# Reading a Binding Surface on Polyketide Cyclase, One Substitution at a Time

The target is Polyketide cyclase, from Actinomycetes.

Target sequence: MWTEADFDQMSWHDCAVHAIAVEPAPPHPGRLLVDLDYIVEWVRPTPPEDAFSFWLCPATLVFDEAWDLVGDVNLEGFSFELSLETLQRSGPDEHGAFEWTLVGHEFTLALCATGFTQYLRRPPVRSPHQRLTVSERGGLSFDRRGYAG

Starting binder, a 93-residue minibinder: MRSFELKVNVDILKKGPTREIEIKNGDHIRKARVSIFDDDDDDDDELYIVLELLGPRNDSDGLVFILFVTKVTPDEIDEQIEFMKKEVEKLLD

Co-folded model of the target and the binder:
Amino acid sequence: MWTEADFDQMSWHDCAVHAIAVEPAPPHPGRLLVDLDYIVEWVRPTPPEDAFSFWLCPATLVFDEAWDLVGDVNLEGFSFELSLETLQRSGPDEHGAFEWTLVGHEFTLALCATGFTQYLRRPPVRSPHQRLTVSERGGLSFDRRGYAG
Amino acid sequence: MRSFELKVNVDILKKGPTREIEIKNGDHIRKARVSIFDDDDDDDDELYIVLELLGPRNDSDGLVFILFVTKVTPDEIDEQIEFMKKEVEKLLD
Repeated sequence: MWTEADFDQMSWHDCAVHAIAVEPAPPHPGRLLVDLDYIVEWVRPTPPEDAFSFWLCPATLVFDEAWDLVGDVNLEGFSFELSLETLQRSGPDEHGAFEWTLVGHEFTLALCATGFTQYLRRPPVRSPHQRLTVSERGGLSFDRRGYAG
Repeated sequence: MRSFELKVNVDILKKGPTREIEIKNGDHIRKARVSIFDDDDDDDDELYIVLELLGPRNDSDGLVFILFVTKVTPDEIDEQIEFMKKEVEKLLD
């Protein structure tokens, strides 16, 4: 389980996105959920390999108390493979809230929230690709449950 | 939710077959659109499947928006649609 306290140790560069949900959470602010393949480790090639491989975890990224979500998701002009380029954090404000921006190749989402939680749902899987197949990742999920606890 | 503005452009629905499925939301039925298409780069037998929840996008109706976008093989299509349906129903529960 990872939180905003771990932000400086985390990188979402090239992480594949499989699903996005936005839901209300009355009496609280809303919620943003993202199902992604989190790259835990980039593995340098060892001959005869000539490209990186990856240790990947199917993950649920949750901004549980989120507001002022603004964004754009565009599947029209490109590959239908959504991926993150970076997660940006600005702030906090005087109340402890941050501005978060999920910047991706085919989407951008900006929101306010005090933090996030990311659940790594399964042990890492070694792959030559940055995106797991449905079979490799055990399907699509927004479960808030880590494999280690 | 205080404020949500999300633009989603999925005009790709014109490139492949689509289905409309029913999603259980308590005592109500919501609709979702499933679009299935082949990538122009036909190097493999995998297809893109996109599921989007239809209907009102406001706080009074619960879940505002959900989008699934993933790559599947042809023989995984029906199984994956059923799985996506169950995940959406779980969120709406």

Every structure here is a computed model, and whether a change helps or hurts binding is likewise a computed prediction that no experiment has checked.

## 1. F4M

Phe4 sits on the binder's first strand, against the target's Val22, Gly30 and Leu69. What happens if F4M swaps this aromatic ring for a flexible, sulfur-containing chain?

The calculation sees no real difference between this variant and the starting design, so Phe4 stays. The modelled pose shifts, and Met4 now rests on the target's Pro29 instead of its three former partners. The neighboring binder residues Arg2 and Ser3 lose their contacts with the target's Trp67, Asp68 and Leu69, while Val50 gains one with Leu75. Both side chains are hydrophobic, which may be why the exchange is tolerated.

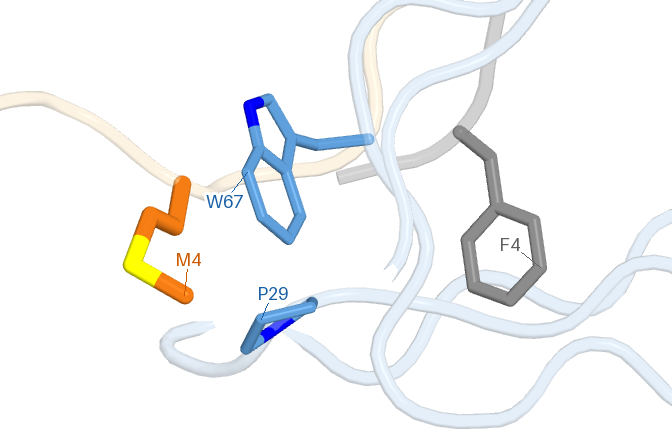
Close-up of F4M, with the old binder laid onto the new pose: old side chain gray, new one orange, and the target's Pro29 and Trp67 blue. Throughout, dashed lines are the polar contacts of just the one model drawn; the text goes by what most predictions agree on, which may be fewer bonds.

## 2. D59E

Asp59 lies in a binder loop, at the very edge of the target's Pro24. Does D59E, which keeps the negative charge but lengthens the side chain, change anything?

It is predicted to bind about as well as the current lead, which remains the starting design. Glu59 still only grazes Pro24. Some backbone hydrogen bonds from the binder's Ser3 and Glu5 disappear from the model, and Leu13 picks up a contact with the target's Glu76. With the charge unchanged and the contact so slight, a small effect is unsurprising.

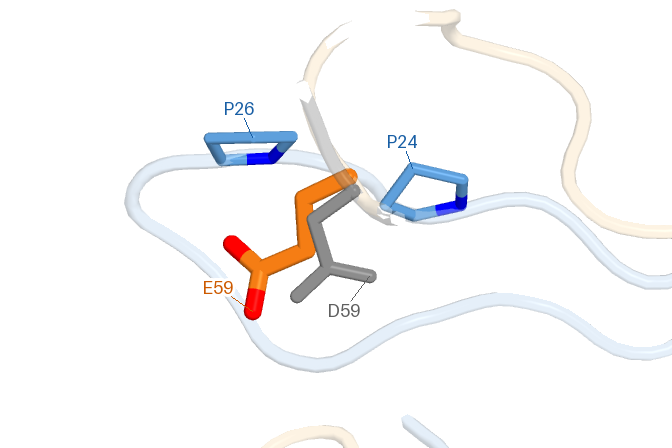
Close-up of D59E, with the target's Pro24 and Pro26.

## 3. R2F and Y48M

Two substitutions now arrive together. R2F replaces a charged loop residue that lies against the target's Trp67. Y48M, on the fourth strand, replaces a tyrosine that touches the target's Phe80 and hydrogen-bonds to Glu81. Is the pair an improvement?

Neither better nor worse, by the calculation: the variant ranks level with the current lead and is not carried forward. Phe2 leaves Trp67 for the target's Pro24 and Gly30, while Met48 gives up the hydrogen bond and settles against Phe78. Contacts are traded rather than simply added, and the pair cannot show whether one substitution offsets the other.

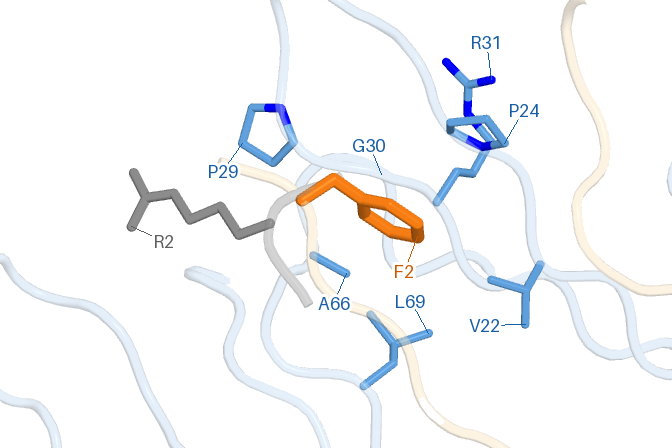
Close-up of R2F, with the target's Val22, Pro24, Pro29, Gly30, Arg31, Ala66 and Leu69.

## 4. Y48K and F68T

Position 48 changes again, this time to lysine, alongside F68T on the fifth strand. Phe68 lies among the target's Ala19, Leu140 and Phe142. Can polar side chains serve at both places?

This variant is predicted to bind more weakly, and the current lead stands. Lys48 does form side-chain hydrogen bonds to the backbone of the target's Ser79 and Phe80, and Thr68 bonds with His18. Yet Thr68 has none of the hydrophobic contacts that Phe68 made. Losing that greasy surface is a plausible cause, though the shifted pose and the paired substitutions leave the blame unassigned.

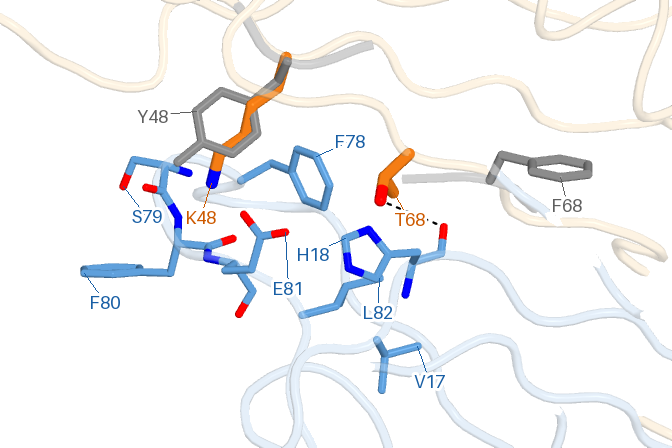
Close-up of F68T and Y48K, with the target's Val17, His18, Phe78, Ser79, Phe80, Glu81 and Leu82.

## 5. Y48N and T70E

Now Y48N places a small polar residue on the fourth strand, while T70E puts a negative charge in the loop after the fifth. Thr70 touches only the target's Leu140. What might a glutamate find there?

The calculation favors this variant, and it becomes the current lead, carrying both substitutions. Glu70 forms a salt bridge with the target's Arg131, hydrogen-bonds to His18, and also touches Val134 and Leu140. Asn48, by contrast, barely reaches Phe80. Opposite charges meeting at Arg131 probably help, but the two substitutions came together and the pose moves, so the gain can't be credited to Glu70 alone.

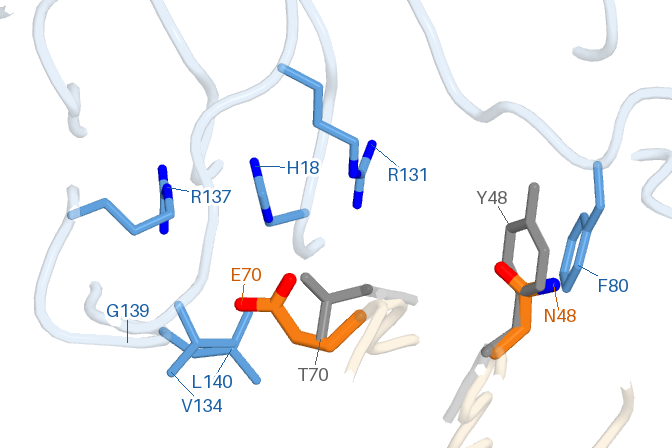
Close-up of T70E and Y48N, with the target's His18, Phe80, Arg131, Val134, Arg137, Gly139 and Leu140.

## 6. S3G

In the current lead, Ser3 sits in a loop near the binder's start, brushing the target's Trp67 and Asp68. Does S3G, which removes the side chain altogether, matter?

Hardly: the variant is predicted to perform about the same, and Ser3 is kept. Gly3 brushes the same two target residues. The only other difference is that the binder's Val8 loses its contact with Leu109. The serine side chain seems to contribute little in this pose.

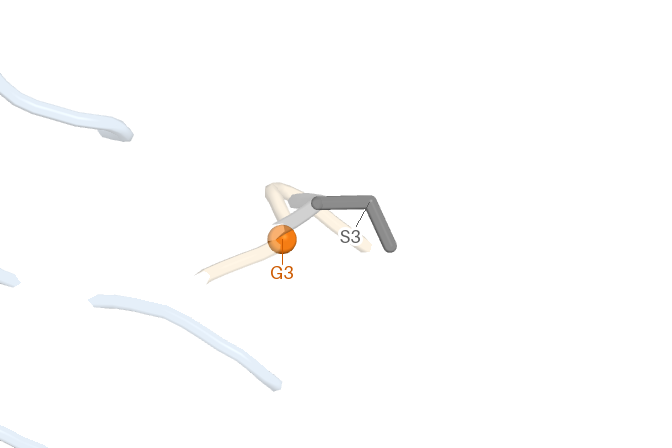
Close-up of S3G, where no target residue is close enough to be drawn.

## 7. D39Y and V69Y

Two tyrosines come in at once. D39Y replaces a loop aspartate at the fringe of the target's Phe78, Ser79 and Phe80. V69Y replaces a fifth-strand valine whose backbone hydrogen-bonds with His18 and Arg131. Do larger aromatic side chains strengthen the interface?

They are disfavored by the calculation, and the current lead is unchanged. This is surprising on contacts alone: Tyr39 lies against the target's Phe78 and Ser79, and Tyr69 reaches Phe80, Glu81, Leu82 and Arg131, with a side-chain hydrogen bond to the backbone of Phe80. The contacts don't explain the result. They do show that a longer list of contacts need not mean tighter predicted binding.

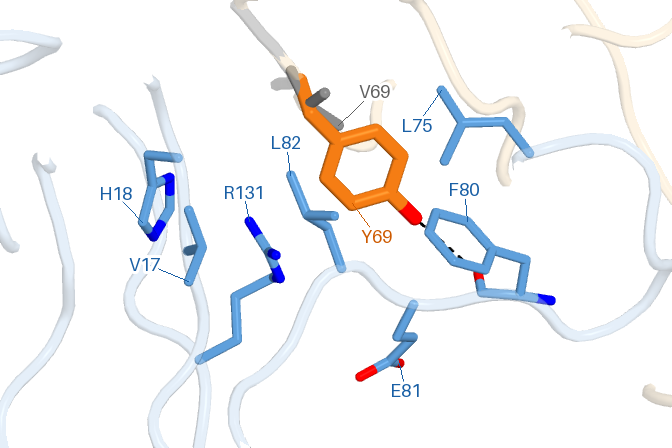
Close-up of V69Y, with the target's Val17, His18, Leu75, Phe80, Glu81, Leu82 and Arg131.

## 8. N9K

Asn9, on the first strand, pairs through its backbone with the target's Gly71 and Val73. Can N9K add a positive charge without disturbing that pairing?

The pairing survives, and the variant is predicted to be on a par with the current lead, which keeps Asn9. The binder's Asp11 now sits close to the target's Asp72, a meeting of like charges. Since the listed bonds at position 9 run through the backbone, it makes sense that changing the side chain has little effect.

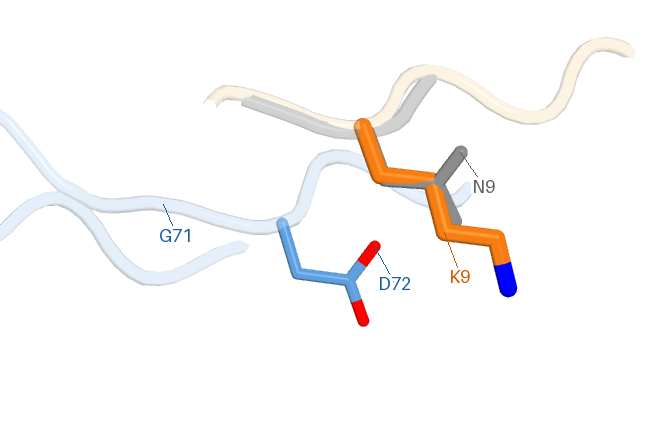
Close-up of N9K, with the target's Gly71 and Asp72.

## 9. I66V

Ile66, on the fifth strand, lies at the margin of the target's Ile20 and Ala21. Is anything lost when I66V trims it slightly?

Nothing the calculation can distinguish; the two designs rank together, and Ile66 stays. Val66 has the same marginal contacts, while the neighboring Val64 gains contact and a backbone hydrogen bond with the target's Val22. Both side chains are hydrophobic and close in size, which fits the small effect.

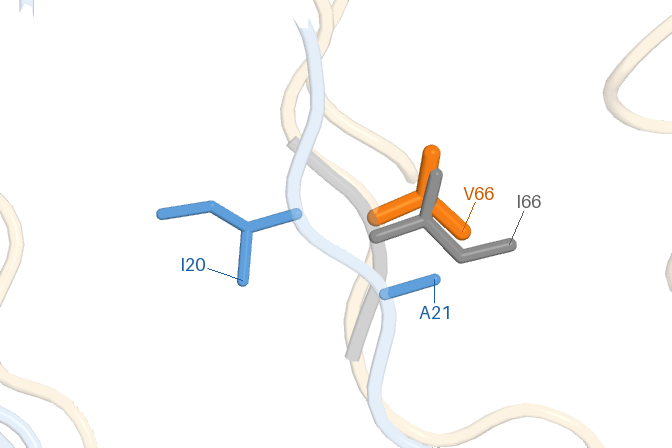
Close-up of I66V, with the target's Ile20 and Ala21.

## 10. Q80M

Gln80 is on the binder's helix, just within reach of the target's Val134 and Leu140. What does Q80M do by exchanging a polar side chain for a hydrophobic one?

This variant is predicted to bind more tightly and becomes the current lead, adding Q80M to Y48N and T70E. The new side chain isn't an obvious cause, since Met80 barely touches Leu140 and no longer reaches Val134. The pose shifts, however, and the binder's Ser3 regains backbone hydrogen bonds with the target's Asp68 and Leu69. Whether that accounts for the gain is uncertain.

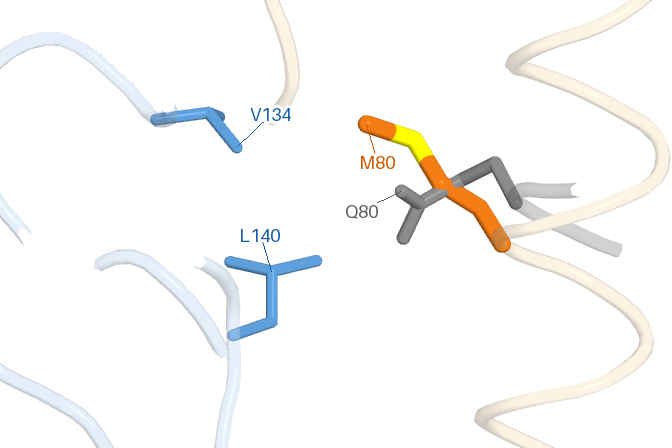
Close-up of Q80M, with the old binder laid onto the new pose and the target's Val134 and Leu140.

## 11. S3G and N9K

Two earlier substitutions return together, now in the new pose. Here Ser3 has its backbone bonds to the target's Asp68 and Leu69, and Asn9 hydrogen-bonds to Asp72 besides pairing with Val73, Leu75 and Glu76. Are S3G and N9K still neutral?

Not as a pair: they are predicted to bind more weakly, so neither is adopted. Gly3 keeps only the bond with Asp68, and Lys9 only the one with Val73. The binder's Arg2, Leu6 and Leu91 lose contacts too. Position 9 has more to lose in this pose than before, which may explain the change, but neither substitution can be singled out.

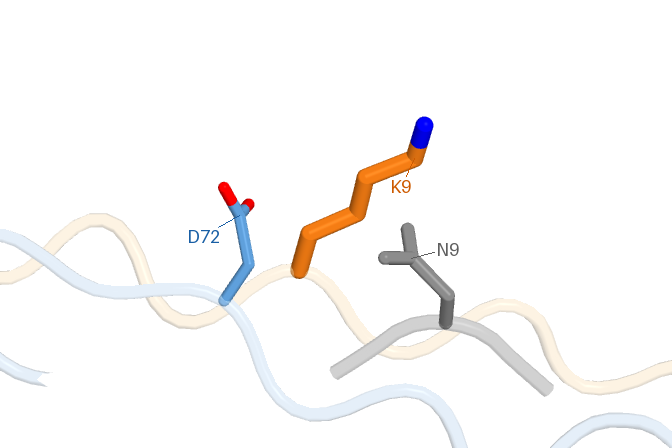
Close-up of N9K, with the old binder laid onto the new pose and the target's Asp72.

## 12. L67K

Leu67, on the fifth strand, lies against the target's Ala19 and Leu140. Will this spot accept the charged side chain of L67K?

The calculation strongly disfavors it, placing the variant far below the current lead, which keeps Leu67. Lys67 gains a backbone hydrogen bond with His18 but loses both hydrophobic contacts. A positive charge is a poor replacement for a greasy side chain against alanine and leucine, the likeliest reason for so large a drop.

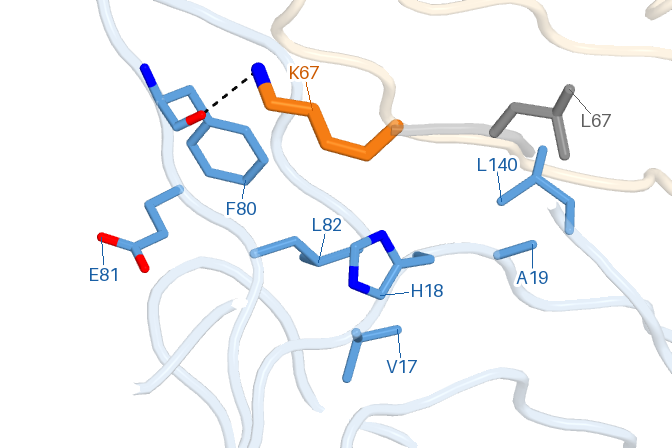
Close-up of L67K, with the target's Val17, His18, Ala19, Phe80, Glu81, Leu82 and Leu140.

## 13. D11G and R57K

D11G strips the side chain from a loop aspartate that lies against the target's Glu76. R57K swaps one positive residue for another in a loop with no steady target contact. Does the pair shift the balance?

Very little, it seems: the variant is predicted to match the current lead, which is retained. Gly11 barely meets Glu76, and the binder's Asn9 and Val10 each lose a contact, but Leu13 gains Leu75 and Glu76. Asp11 and Glu76 are both negative, so weakening their contact may cost little.

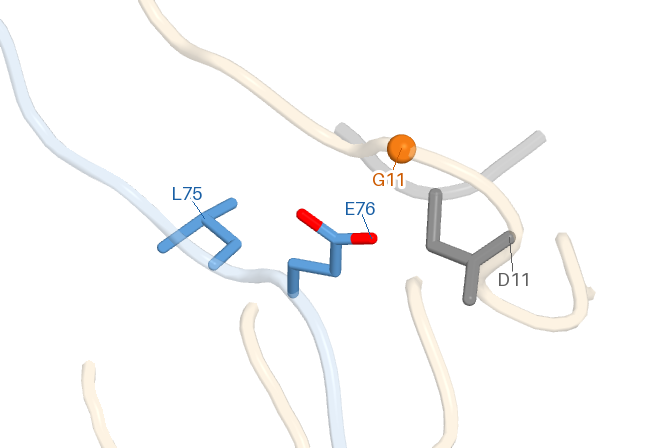
Close-up of D11G, with the target's Leu75 and Glu76.

## 14. F68L

Phe68 now touches the target's Val17, His18, Ala19, Ile20 and Leu82, with backbone hydrogen bonds to His18 and Arg131. F68L stays hydrophobic but gives up the aromatic ring. Is greasiness enough?

Apparently not: this variant is predicted to bind far more weakly, and Phe68 stays. Leu68 keeps Ala19, gains Leu140 and loses the rest, backbone bonds included. The smaller side chain probably fills the site less well, although the whole pose shifts as well.

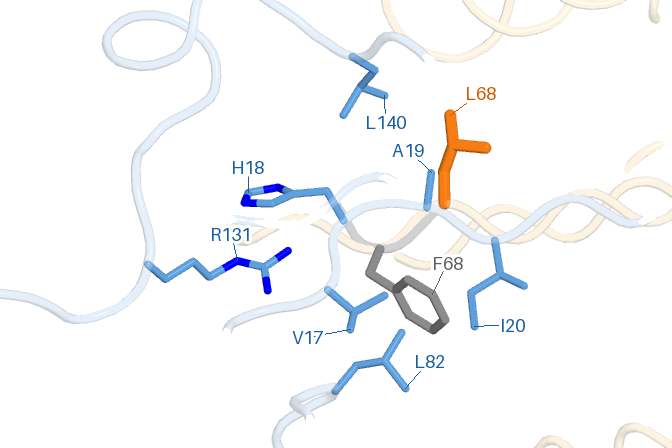
Close-up of F68L, with the target's Val17, His18, Ala19, Ile20, Leu82, Arg131 and Leu140.

## 15. E5R and L6I

On the first strand, E5R reverses a charge at a residue paired through its backbone with the target's Leu69 and Gly71. L6I reshapes a side chain lying against Val22, Gly71, Val73 and Leu109. Does the strand tolerate both?

It does, with no meaningful change predicted, and the current lead is kept. Arg5 preserves both backbone bonds, while Ile6 holds on to Gly71 and Val73 but leaves Val22 and Leu109. Keeping position 6 hydrophobic may be what matters, though the pair was never separated.

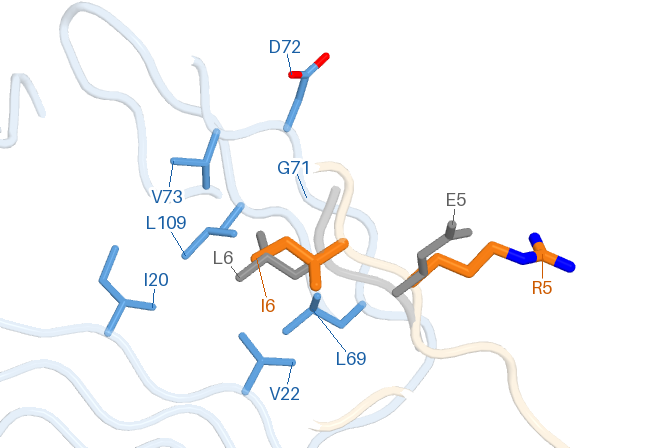
Close-up of L6I and E5R, with the target's Ile20, Val22, Leu69, Gly71, Asp72, Val73 and Leu109.

## What this target wants from a binder

The overall best design is the starting binder with Y48N, T70E and Q80M, predicted to bind far more tightly than the start.

Final design: MRSFELKVNVDILKKGPTREIEIKNGDHIRKARVSIFDDDDDDDDELNIVLELLGPRNDSDGLVFILFVEKVTPDEIDEMIEFMKKEVEKLLD

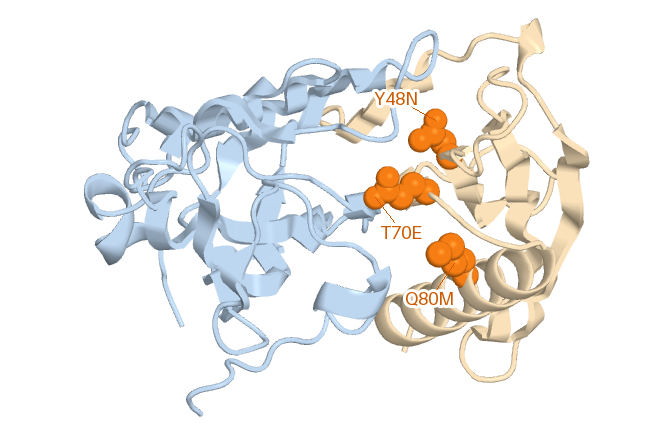
The whole final complex, with the target pale blue, the binder pale orange, and the side chains that differ from the start shown as orange spheres.

The predictions favor a hydrophobic fifth strand. Position 67 wants a greasy side chain against the target's Ala19 and Leu140, and lysine there is to be avoided. Position 68 wants phenylalanine: leucine alone is heavily disfavored, and threonine fares poorly in a pair. Position 66 accepts valine or isoleucine. Extra bulk at position 69 is suspect, though it was tried only alongside D39Y.

The first strand interacts largely through its backbone, along the target's Leu69 to Glu76. Side chains at positions 5 and 9 therefore seem to have some freedom, but S3G with N9K is disfavored in the later pose. Positions 4 and 6 sit on hydrophobic surface and tolerate other hydrophobic residues.

Near the target's Arg131, a negative side chain at position 70 looks promising, with credit shared with Y48N. Methionine at position 80 is favored too, for reasons the contacts leave open. Above all, the predictions favor suitable chemistry over a higher number of contacts.